The target is the thiol:disulfide interchange protein from an Oceanospirillaceae bacterium.

Target sequence: MSIRRLFSFLCLSALSINSWADDYADLHASVARLSPDLQIMAVAETPMTGILKVVINTGETIYMSADGNYFLAGNLYQNTPEEGFLNLTEVDQQQSRKAIMQSAIAENAWIFEAKGETKASITVFTDVDCYYCQKLHSDIAQINALGIEVRYLSFPRAGIGSSSYQVMVDAWCAEDPNDFLTKAKQRAQDGMPPLASPTACENPVADHFALSQTLALTGTPAIIIETGELWPGYLPADELARRLGIN

Starting nanobody, numbered sequentially along the chain: QVQLQESGGGLVQPGSSLRLSCAASGFIFFLYEMHWVRQAPGKGPEWVSSIGADGGDTNYATSVKGRFSISRDNPSKTLYLQMNSLRPEDSAVYYCARGAPNYDSYHGSELGYRGQGTQVTVSS

Co-folded model of the target and the binder:
């Protein structure tokens, strides 16, 4: 009677973990030398052999040599016979923004509904004391009449704890959030003091501000359409409709 | 997280000088154009000055040209505004703001990340 026990080869799994850490340790060290508060969020291969795409916790993308000693800031373009001219940096950012805008945080918005059939939906990062944000909001009825839904996310440009941050929290926590936000923007436009604070509540304003950094936004208003394309700045209602292909 | 913190404001007499500082963190400072913006009570924000990522390409509002000087120190991640020959109409809260990675600050948008500001008051 012979009973043979199979010896398992379970001793090999530890080696695969170390190769990933070794490949990126130099990148982490390099980014930390730029500033100690920067962290790498993602690393990916590029079509340029020996150049890695590095996404930073600020939403910035840089392109680094594998040893971390050299980097490029800017766009990576493709120009191939089969796919032609493409801005690969913008293509990647557009896909990332599209995915982020489907998150629960991004769906938690002030919604100004289209009149009649909704033909398009746009997301606008906004600040209450921003002149061009106020200008876009003064067009809101015209935009909605063109069949465009507007979804506002918070971008208090002066950060958490600023006057504008508190006004947006108050608007979120108001009995009628859209009405409060509209009045708050109008008062800021008119040079009036902020509205009185309502009762505090759980709200997404700080989370929206963090999204603005992940999305690498540079100002307000910032318009993100359903494809993830970013349109920085104010657009008149007719130009919005034209770019959305509504006419 | 992007952070900008202004300092160096105060109460001064007309003709005085002040130097404002802005400490930056949470982004790759030397890739960005930087700006100073001010806001007086009851008024909209007024652009004051900008400086290119490498410390060149300085620009000033007409109202401050020849009196104010913008500078930056990329190793210390600090932006400066030297304000000379101060006038009562320069009284405002002064903010530093991050520009775009490219030189492109006038597309119907306001600059995004900024600090909470520093008060400058010029009165006799």
């Amino acid at each position: 009677m012979s009973i043979r026990r199979l010896f398992s080869f379970l001793c090999l799994s530890a080696l695969s973990i170390n190769s990933w850490a070794d490949d990126y340790a130099d990148l982490h060290a390099s980014v930390a030398r730029l500033s100690p508060d920067l962290q790498i969020m993602a690393v990916a291969e590029t079509p340029m052999t020996g150049i890695l795409k590095v996404v930073i916790n600020t939403g910035e993308t840089i392109y680094m040599s594998a040893d971390g000693n050299y980097f490029l800031a800017g766009n990576l373009y493709q120009n191939t016979p089969e796919e032609g001219f493409l801005n690969l940096t913008e293509v990647d950012q557009q896909q990332s923004r599209k995915a982020i805008m489907q998150s629960a945080i991004a769906e938690n918005a002030w919604i100004f509904e289209a009149k009649g059939e909704t033909k398009a939906s746009i997301t606008v990062f906004t600040d209450v004391d921003c002149y061009y944000c106020q200008k876009l909001h003064s067009d809101i009825a015209q935009i909605n009449a063109l069949g465009i839904e507007v979804r506002y996310l918070s971008f208090p440009r002066a950060g958490i704890g600023s006057s504008s941050y508190q006004v947006m929290v108050d608007a979120w926590c108001a009995e009628d959030p859209n009405d409060f936000l509209t009045k708050a923007k109008q008062r800021a436009q008119d040079g009036m003091p902020p509205l009185a604070s309502p009762t505090a509540c759980e709200n997404p304003v700080a989370d929206h501000f963090a999204l603005s950094q992940t999305l690498a936004l540079t100002g307000t208003p910032a318009i993100i359409i359903e494809t993830g394309e970013l349109w920085p700045g104010y657009l008149p209602a007719d130009e919005l409709a034209r770019r959305l292909g509504i006419n | 997280q992007v952070q900008l913190q202004e300092s160096g404001g105060g109460l001064v007499q007309p003709g005085s000088s002040l130097r404002l500082s802005c400490a930056a963190s949470g982004f790759i400072f030397f890739l960005y154009e930087m700006h100073w913006v001010r806001q007086a009570p009851g008024k909209g924000p007024e652009w004051v000055s900008s400086i290119g990522a490498d410390g060149g390409d300085t620009n000033y509002a007409t109202s401050v040209k020849g009196r104010f000087s913008i500078s930056r120190d990329n190793p210390s991640k600090t932006l400066y505004l030297q304000m000379n020959s101060l006038r009562p109409e320069d009284s405002a809260v002064y903010y530093c703001a991050r520009g775009a990675p490219n030189y492109d600050s006038y597309h119907g948008s306001e600059l995004g990340y900024r600090g909470q500001g520093t008060q400058v008051t010029v009165s006799s």

Every structure and binding outcome here is a computational prediction, and none comes from an experiment.

## Positions 107 and 108

We begin in the binder's CDR3 loop with H107P+G108N. H107 only grazes target P232 and G233, while G108 makes a backbone-to-backbone hydrogen bond with target Y234.

Predicted affinity rises, and this variant becomes the running best. P107 stays just as peripheral, but N108 keeps the backbone bond and lays its side chain against target Y132 and Y234. Binder Y106 also settles onto target T218 and P232. The added packing plausibly helps, though we cannot divide the credit between the swaps.

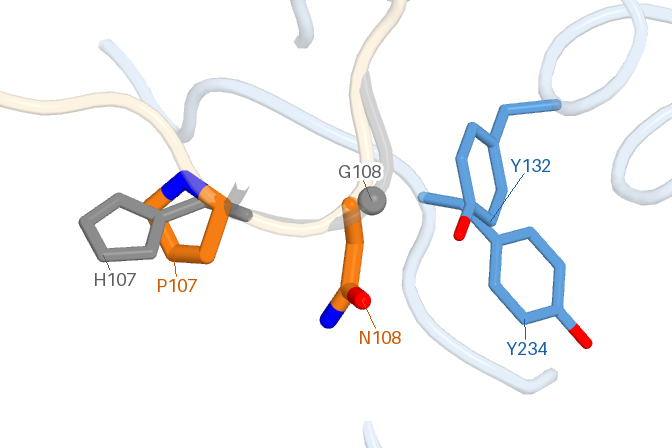
H107P+G108N beside target Y132 and Y234, with old side chains gray, new ones orange and target residues blue. Throughout, dashed lines are the polar contacts of just the one model drawn; only those that persist from model to model count as bonds in the text.

## Aspartate at 106

Now take Y106D, which replaces that tyrosine resting on target T218 and P232 with a short acid.

Predicted affinity holds about level, so the running best keeps tyrosine. D106 retains only the contact with P232, and binder Y103 leaves target A73 and G74. Apparently the lost packing counts for little here.

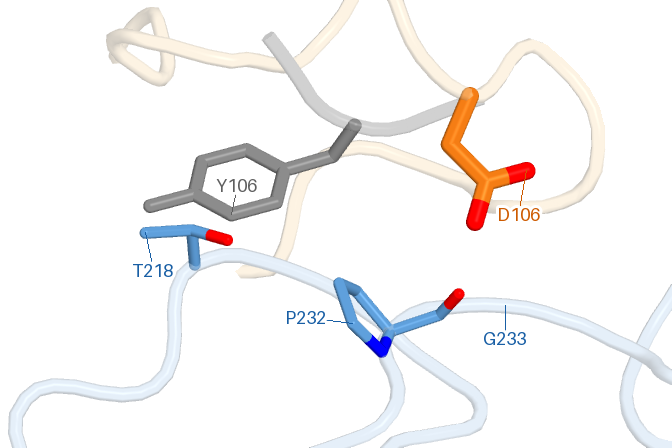
Y106D with target T218, P232 and G233.

## Glutamine at 106

What about a neutral replacement? Y106Q again removes the ring lying against target T218 and P232.

There is no real change in predicted affinity, and tyrosine stays. Q106 still meets P232 and now hydrogen-bonds to T218. The position seems tolerant, perhaps because each of these side chains can reach the target proline.

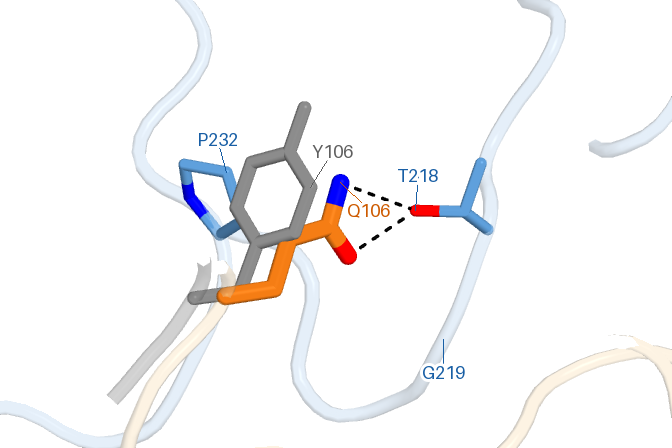
Y106Q with target T218, G219 and P232.

## Positions 26 and 27

We move to CDR1 for G26R+F27R. Binder G26 brushes target S35, D37, L38 and T58, and F27 lightly meets target L38, T58 and E60.

Predicted affinity falls, and we drop the pair. R26 makes little contact, and R27 hydrogen-bonds to the T58 backbone, but neither forms a salt bridge with the nearby acids. Elsewhere, binder V2 and R98 lose their hydrogen bonds to target Q213 and L217, respectively, suggesting that the arginines disturb the wider fit.

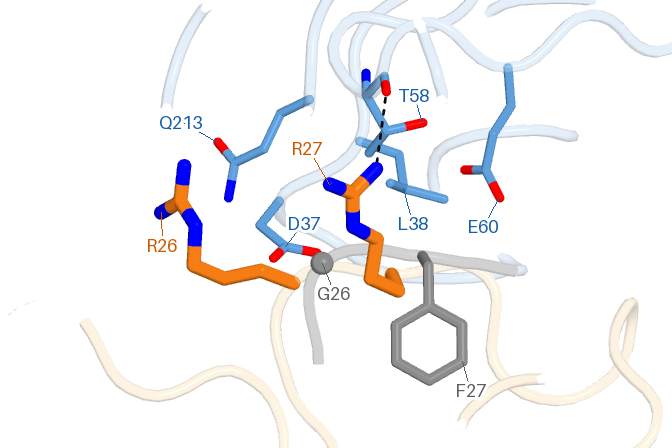
G26R+F27R with target D37, L38, T58, E60 and Q213.

## Positions 30 and 108

Next comes F30I+N108G. Binder F30 sits against the hydrophobic target residues L34 and F71, and N108 against target Y132 and Y234.

The result is a fall in predicted affinity, leaving the running best unchanged. I30 hardly reaches its partners, G108 retains only the backbone bond, and binder R98 loses its bond to target L217. Both swaps remove packing, so either could be responsible.

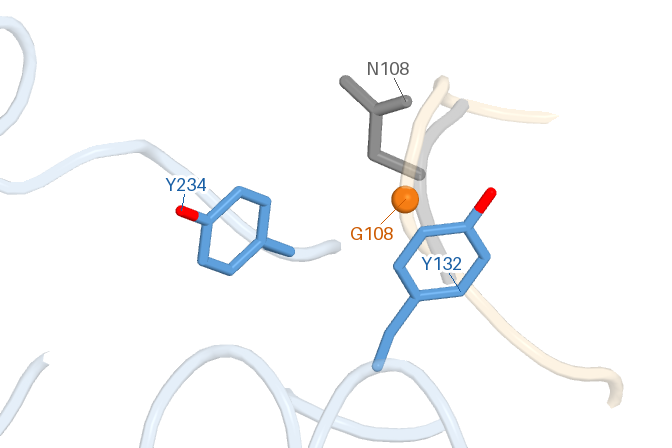
N108G with target Y132 and Y234.

## Positions 32 and 109

Y32W+S109T enlarges two side chains. Binder Y32 leans on target E60 and hydrogen-bonds to it, while S109 skims target Y132, T220, P221 and G233.

Predicted affinity is essentially unchanged, and neither swap is kept. W32 preserves the E60 interactions and adds target T218. T109 fits against target G219 and T220 and bonds to the G233 backbone. Notice that extra contacts need not bring a better prediction.

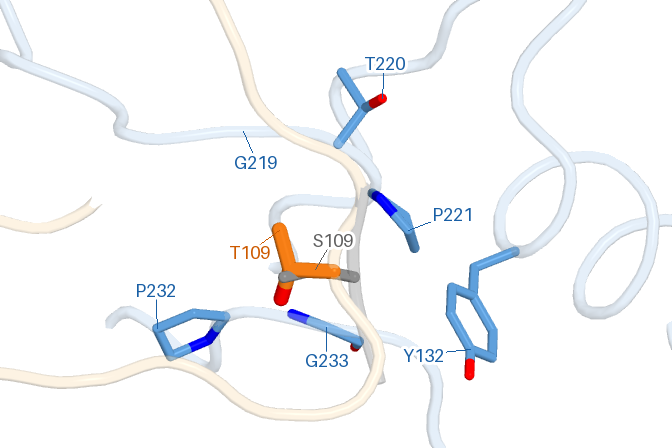
S109T with target Y132, G219, T220, P221, P232 and G233.

## Glutamine at 108

N108Q adds a methylene to the binder asparagine that rests on target Y132 and Y234 and shares a backbone bond with the latter.

Predicted affinity falls, so asparagine remains. Q108 makes the same contacts, which leaves the loss unexplained. One possibility is that the longer, more flexible chain costs more to hold in place.

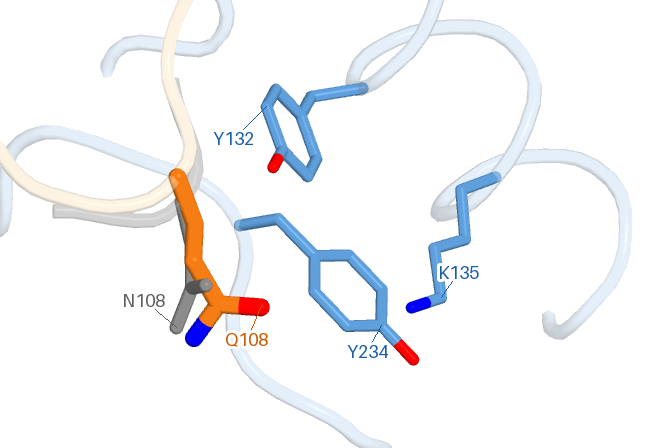
N108Q with target Y132, K135 and Y234.

## Phenylalanine at 108

With N108F, an aromatic ring takes the asparagine's place against target Y132 and Y234.

Here too predicted affinity falls, and the swap is discarded. F108 touches both tyrosines and keeps the backbone bond, so the contacts offer no explanation. Taken with the glutamine result, this suggests a preference for asparagine's compact amide.

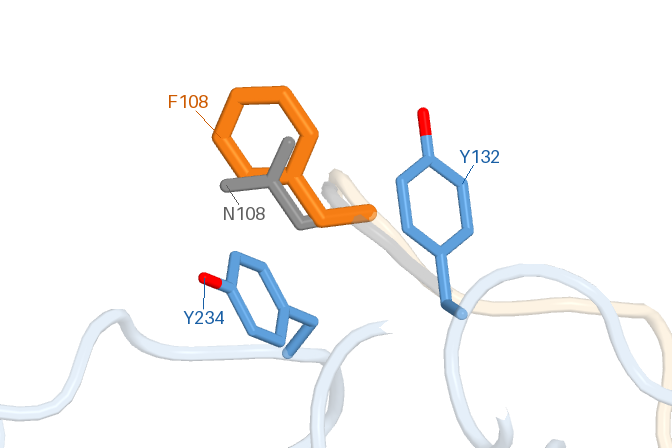
N108F with target Y132 and Y234.

## Positions 101 and 102

Earlier in CDR3, we have P101R+N102L. Binder P101 lies against target T218, and N102 has no lasting contact with the target.

Predicted affinity rises, and both swaps join the running best. R101 forms a salt bridge with target E60, while L102 still has no steady partner. Hydrogen bonds also appear from binder Y106 to target T218, and from binder N108 and S109 to the target backbone at Y234 and G233. Charge pairing may contribute, as may a reseated loop, but neither swap is tested alone.

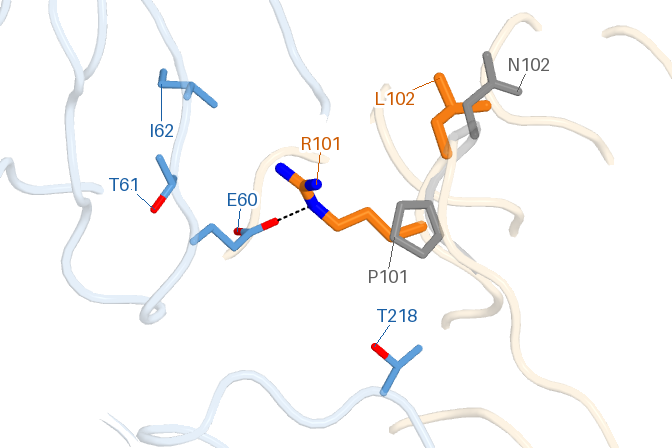
P101R+N102L with target E60, T61, I62 and T218.

## Positions 108 and 113

Consider N108W+Y113V. Binder N108 contacts target Y132 and Y234, hydrogen-bonding to the latter's backbone. Binder Y113 nestles against target F155, F209 and Q213, with hydrogen bonds to target S212, Q213 and L217.

This variant falls in predicted affinity and is set aside. W108 keeps the packing and backbone pairing but loses asparagine's additional bond, and V113 reaches only F155. Binder R101 also loses its salt bridge. The missing polar interactions may explain the fall, with either swap potentially to blame.

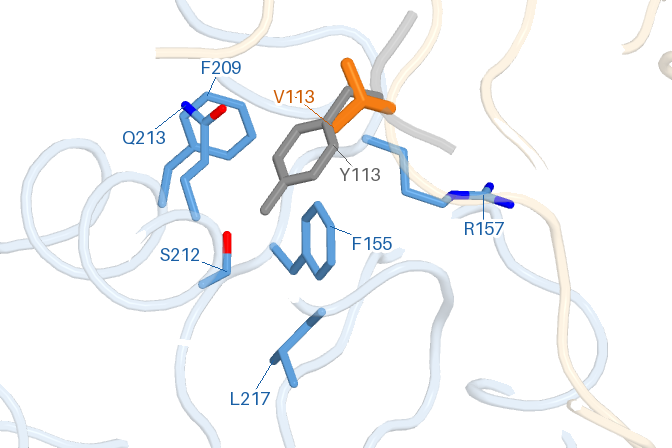
Y113V with target F155, R157, F209, S212, Q213 and L217.

## Positions 109 and 110

In S109L+E110Y, the outgoing serine hydrogen-bonds to the backbone of target G233. The outgoing glutamate lies against target C130 and Y131, bonds to the target backbone at Y131 and T220, and forms a salt bridge with target R157.

Predicted affinity falls sharply, and the running best stands. L109 trades its hydrogen bond for packing. Y110 touches C130 and R157 and keeps the T220 backbone pairing, but the salt bridge and the Y131 bond are gone, as is binder R101's bridge to target E60. Removing the acid is a likely cause, although the leucine may share the blame.

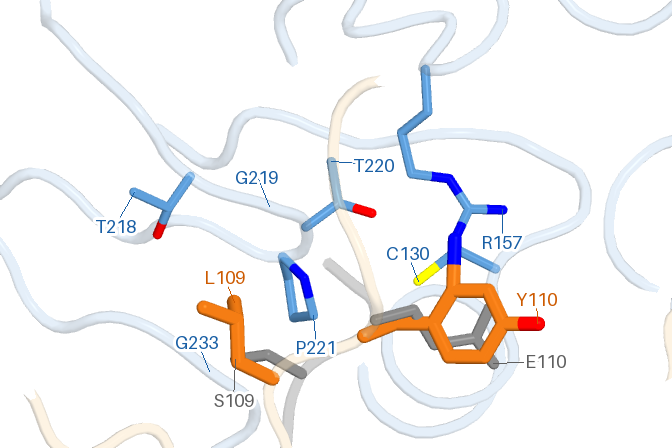
S109L+E110Y with target C130, R157, T218, G219, T220, P221 and G233.

## Proline at 111

L111P changes a CDR3 leucine that rests on target T218.

Predicted affinity rises, and proline is carried forward. P111 itself only brushes target R157, T218 and G219. Among other shifts, binder E110 now presses against R157 and binder I28 against target L34, while binder N108 and S109 give up hydrogen bonds. Since proline restricts the backbone, the benefit may come from holding the loop in a suitable shape.

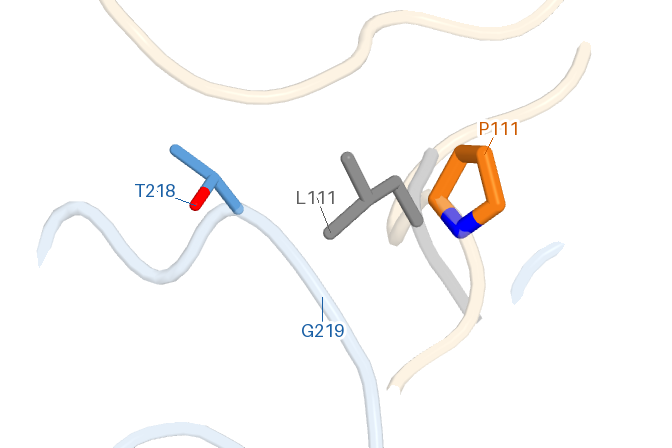
L111P with target T218 and G219.

## Positions 108 and 110

N108S+E110D shortens two binder side chains: the asparagine on target Y132 and Y234, and the glutamate that engages target C130, Y131, R157 and T220.

We see predicted affinity fall, so neither swap survives. S108 keeps the same contacts. D110 retains the salt bridge and adds a bond to the Y132 backbone, but no longer lies snugly against R157. Shorter reach at either position could matter, though the contacts give no clear answer.

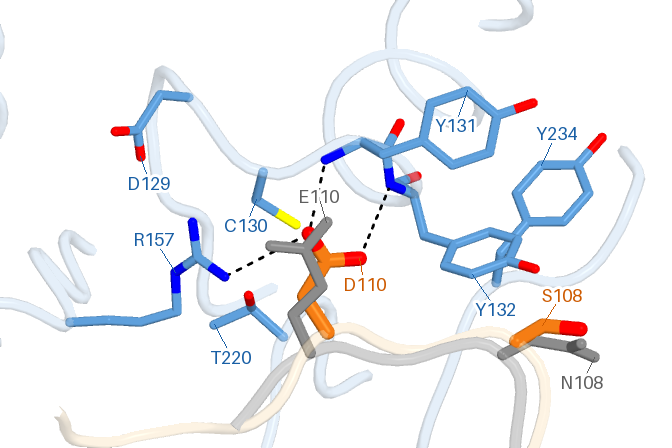
N108S+E110D with target D129, C130, Y131, Y132, R157, T220 and Y234.

## Positions 27 and 111

F27L+P111E involves two lightly engaged binder residues. F27 skims target S35, L38, T58 and E60, and P111 skims target R157, T218 and G219.

Predicted affinity falls steeply, and the variant is dropped. Both replacements remain marginal at the interface, and binder I28 leaves target L34, which hardly accounts for so large an effect. Perhaps F27 supports the fold of CDR1, or glutamate suits the CDR3 conformation poorly.

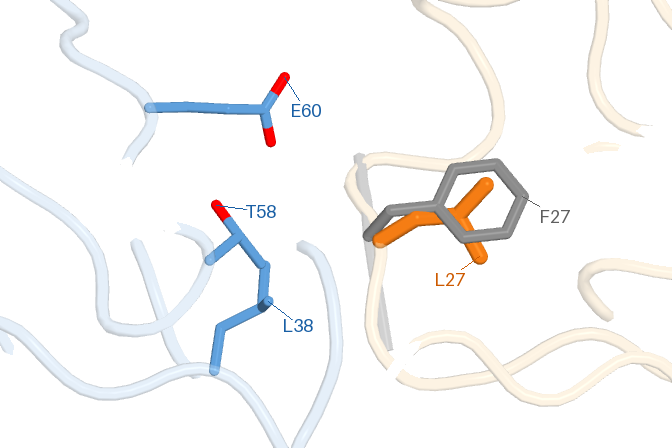
F27L with target L38, T58 and E60.

## Asparagine at 32

Y32N replaces the CDR1 tyrosine that hydrogen-bonds to target E60 and now lies against both E60 and target T218.

With this swap predicted affinity falls, so we retain tyrosine. N32 scarcely reaches either partner, and binder R98 loses its bond to target L217. Tryptophan was tolerated here alongside S109T, so the position probably needs a large ring that can donate a hydrogen bond.

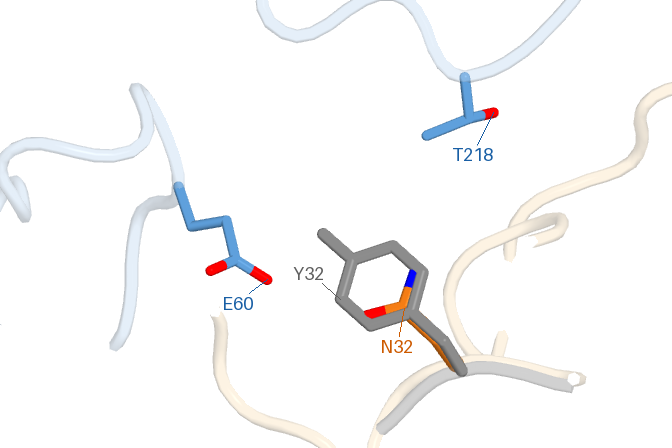
Y32N with target E60 and T218.

## Asparagine at 113

Y113N makes the same exchange in CDR3, where the tyrosine contacts target F155, F209 and Q213 and hydrogen-bonds to target S212 and the Q213 backbone.

Predicted affinity rises, making this the running best. N113 keeps F155 and hydrogen-bonds to the Q213 side chain. Binder Q116 gains a bond to the backbone of target A158, although binder R101 loses its salt bridge. A compact polar group may fit here more easily than the ring, while offering a hydrogen bond that valine could not.

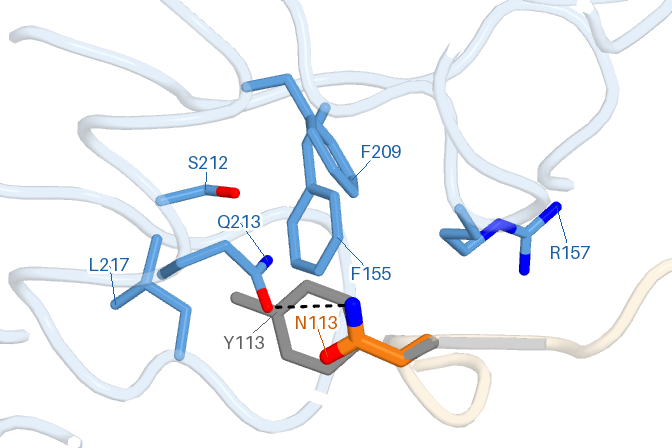
Y113N with target F155, R157, F209, S212, Q213 and L217.

## What this target wants

The best design overall carries P101R+N102L+H107P+G108N+L111P+Y113N, and its predicted affinity is far above that of the start, with a confidently modelled interface.

Final sequence: QVQLQESGGGLVQPGSSLRLSCAASGFIFFLYEMHWVRQAPGKGPEWVSSIGADGGDTNYATSVKGRFSISRDNPSKTLYLQMNSLRPEDSAVYYCARGARLYDSYPNSEPGNRGQGTQVTVSS

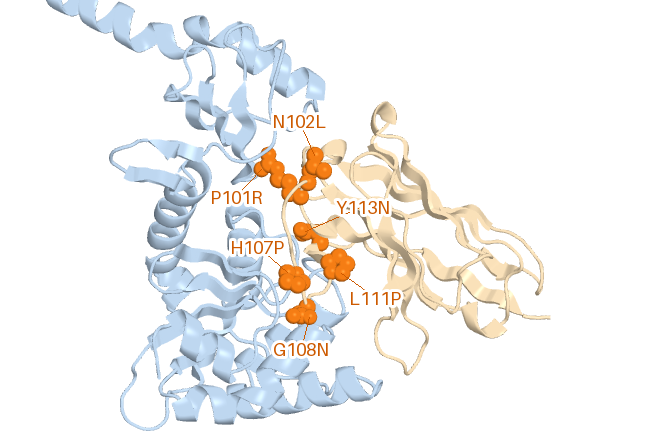
The final complex, with the target pale blue, the binder pale orange and side chains changed from the start as orange spheres.

The predictions favor a CDR3 whose backbone at 108, 110 and 112 pairs with target Y234, T220 and T218, respectively. Along that stretch, they favor asparagine at 108 against the target tyrosines, glutamate at 110 facing target R157, proline at 111, and a small polar amide at 113 near target F155 and Q213. Binder R101 and L102 help as a pair, although the final arginine bonds to the backbone of target T61 and its salt bridge appears dispensable. Binder position 106 is forgiving.

In CDR1, the predictions favor a hydrogen-bonding aromatic at 32 against target E60. On evidence from paired swaps only, they also favor keeping binder F27, and binder F30 against target L34 and F71. The framework adds a salt bridge from binder R114 to target D129, which no swap tests.

They argue against enlarging binder position 108 or shrinking 32 and, less certainly, against arginines at 26 and 27, an acid at 111, or replacing E110. For predicted affinity at this surface, suitable side-chain length and loop shape seem to matter more than simply adding contacts.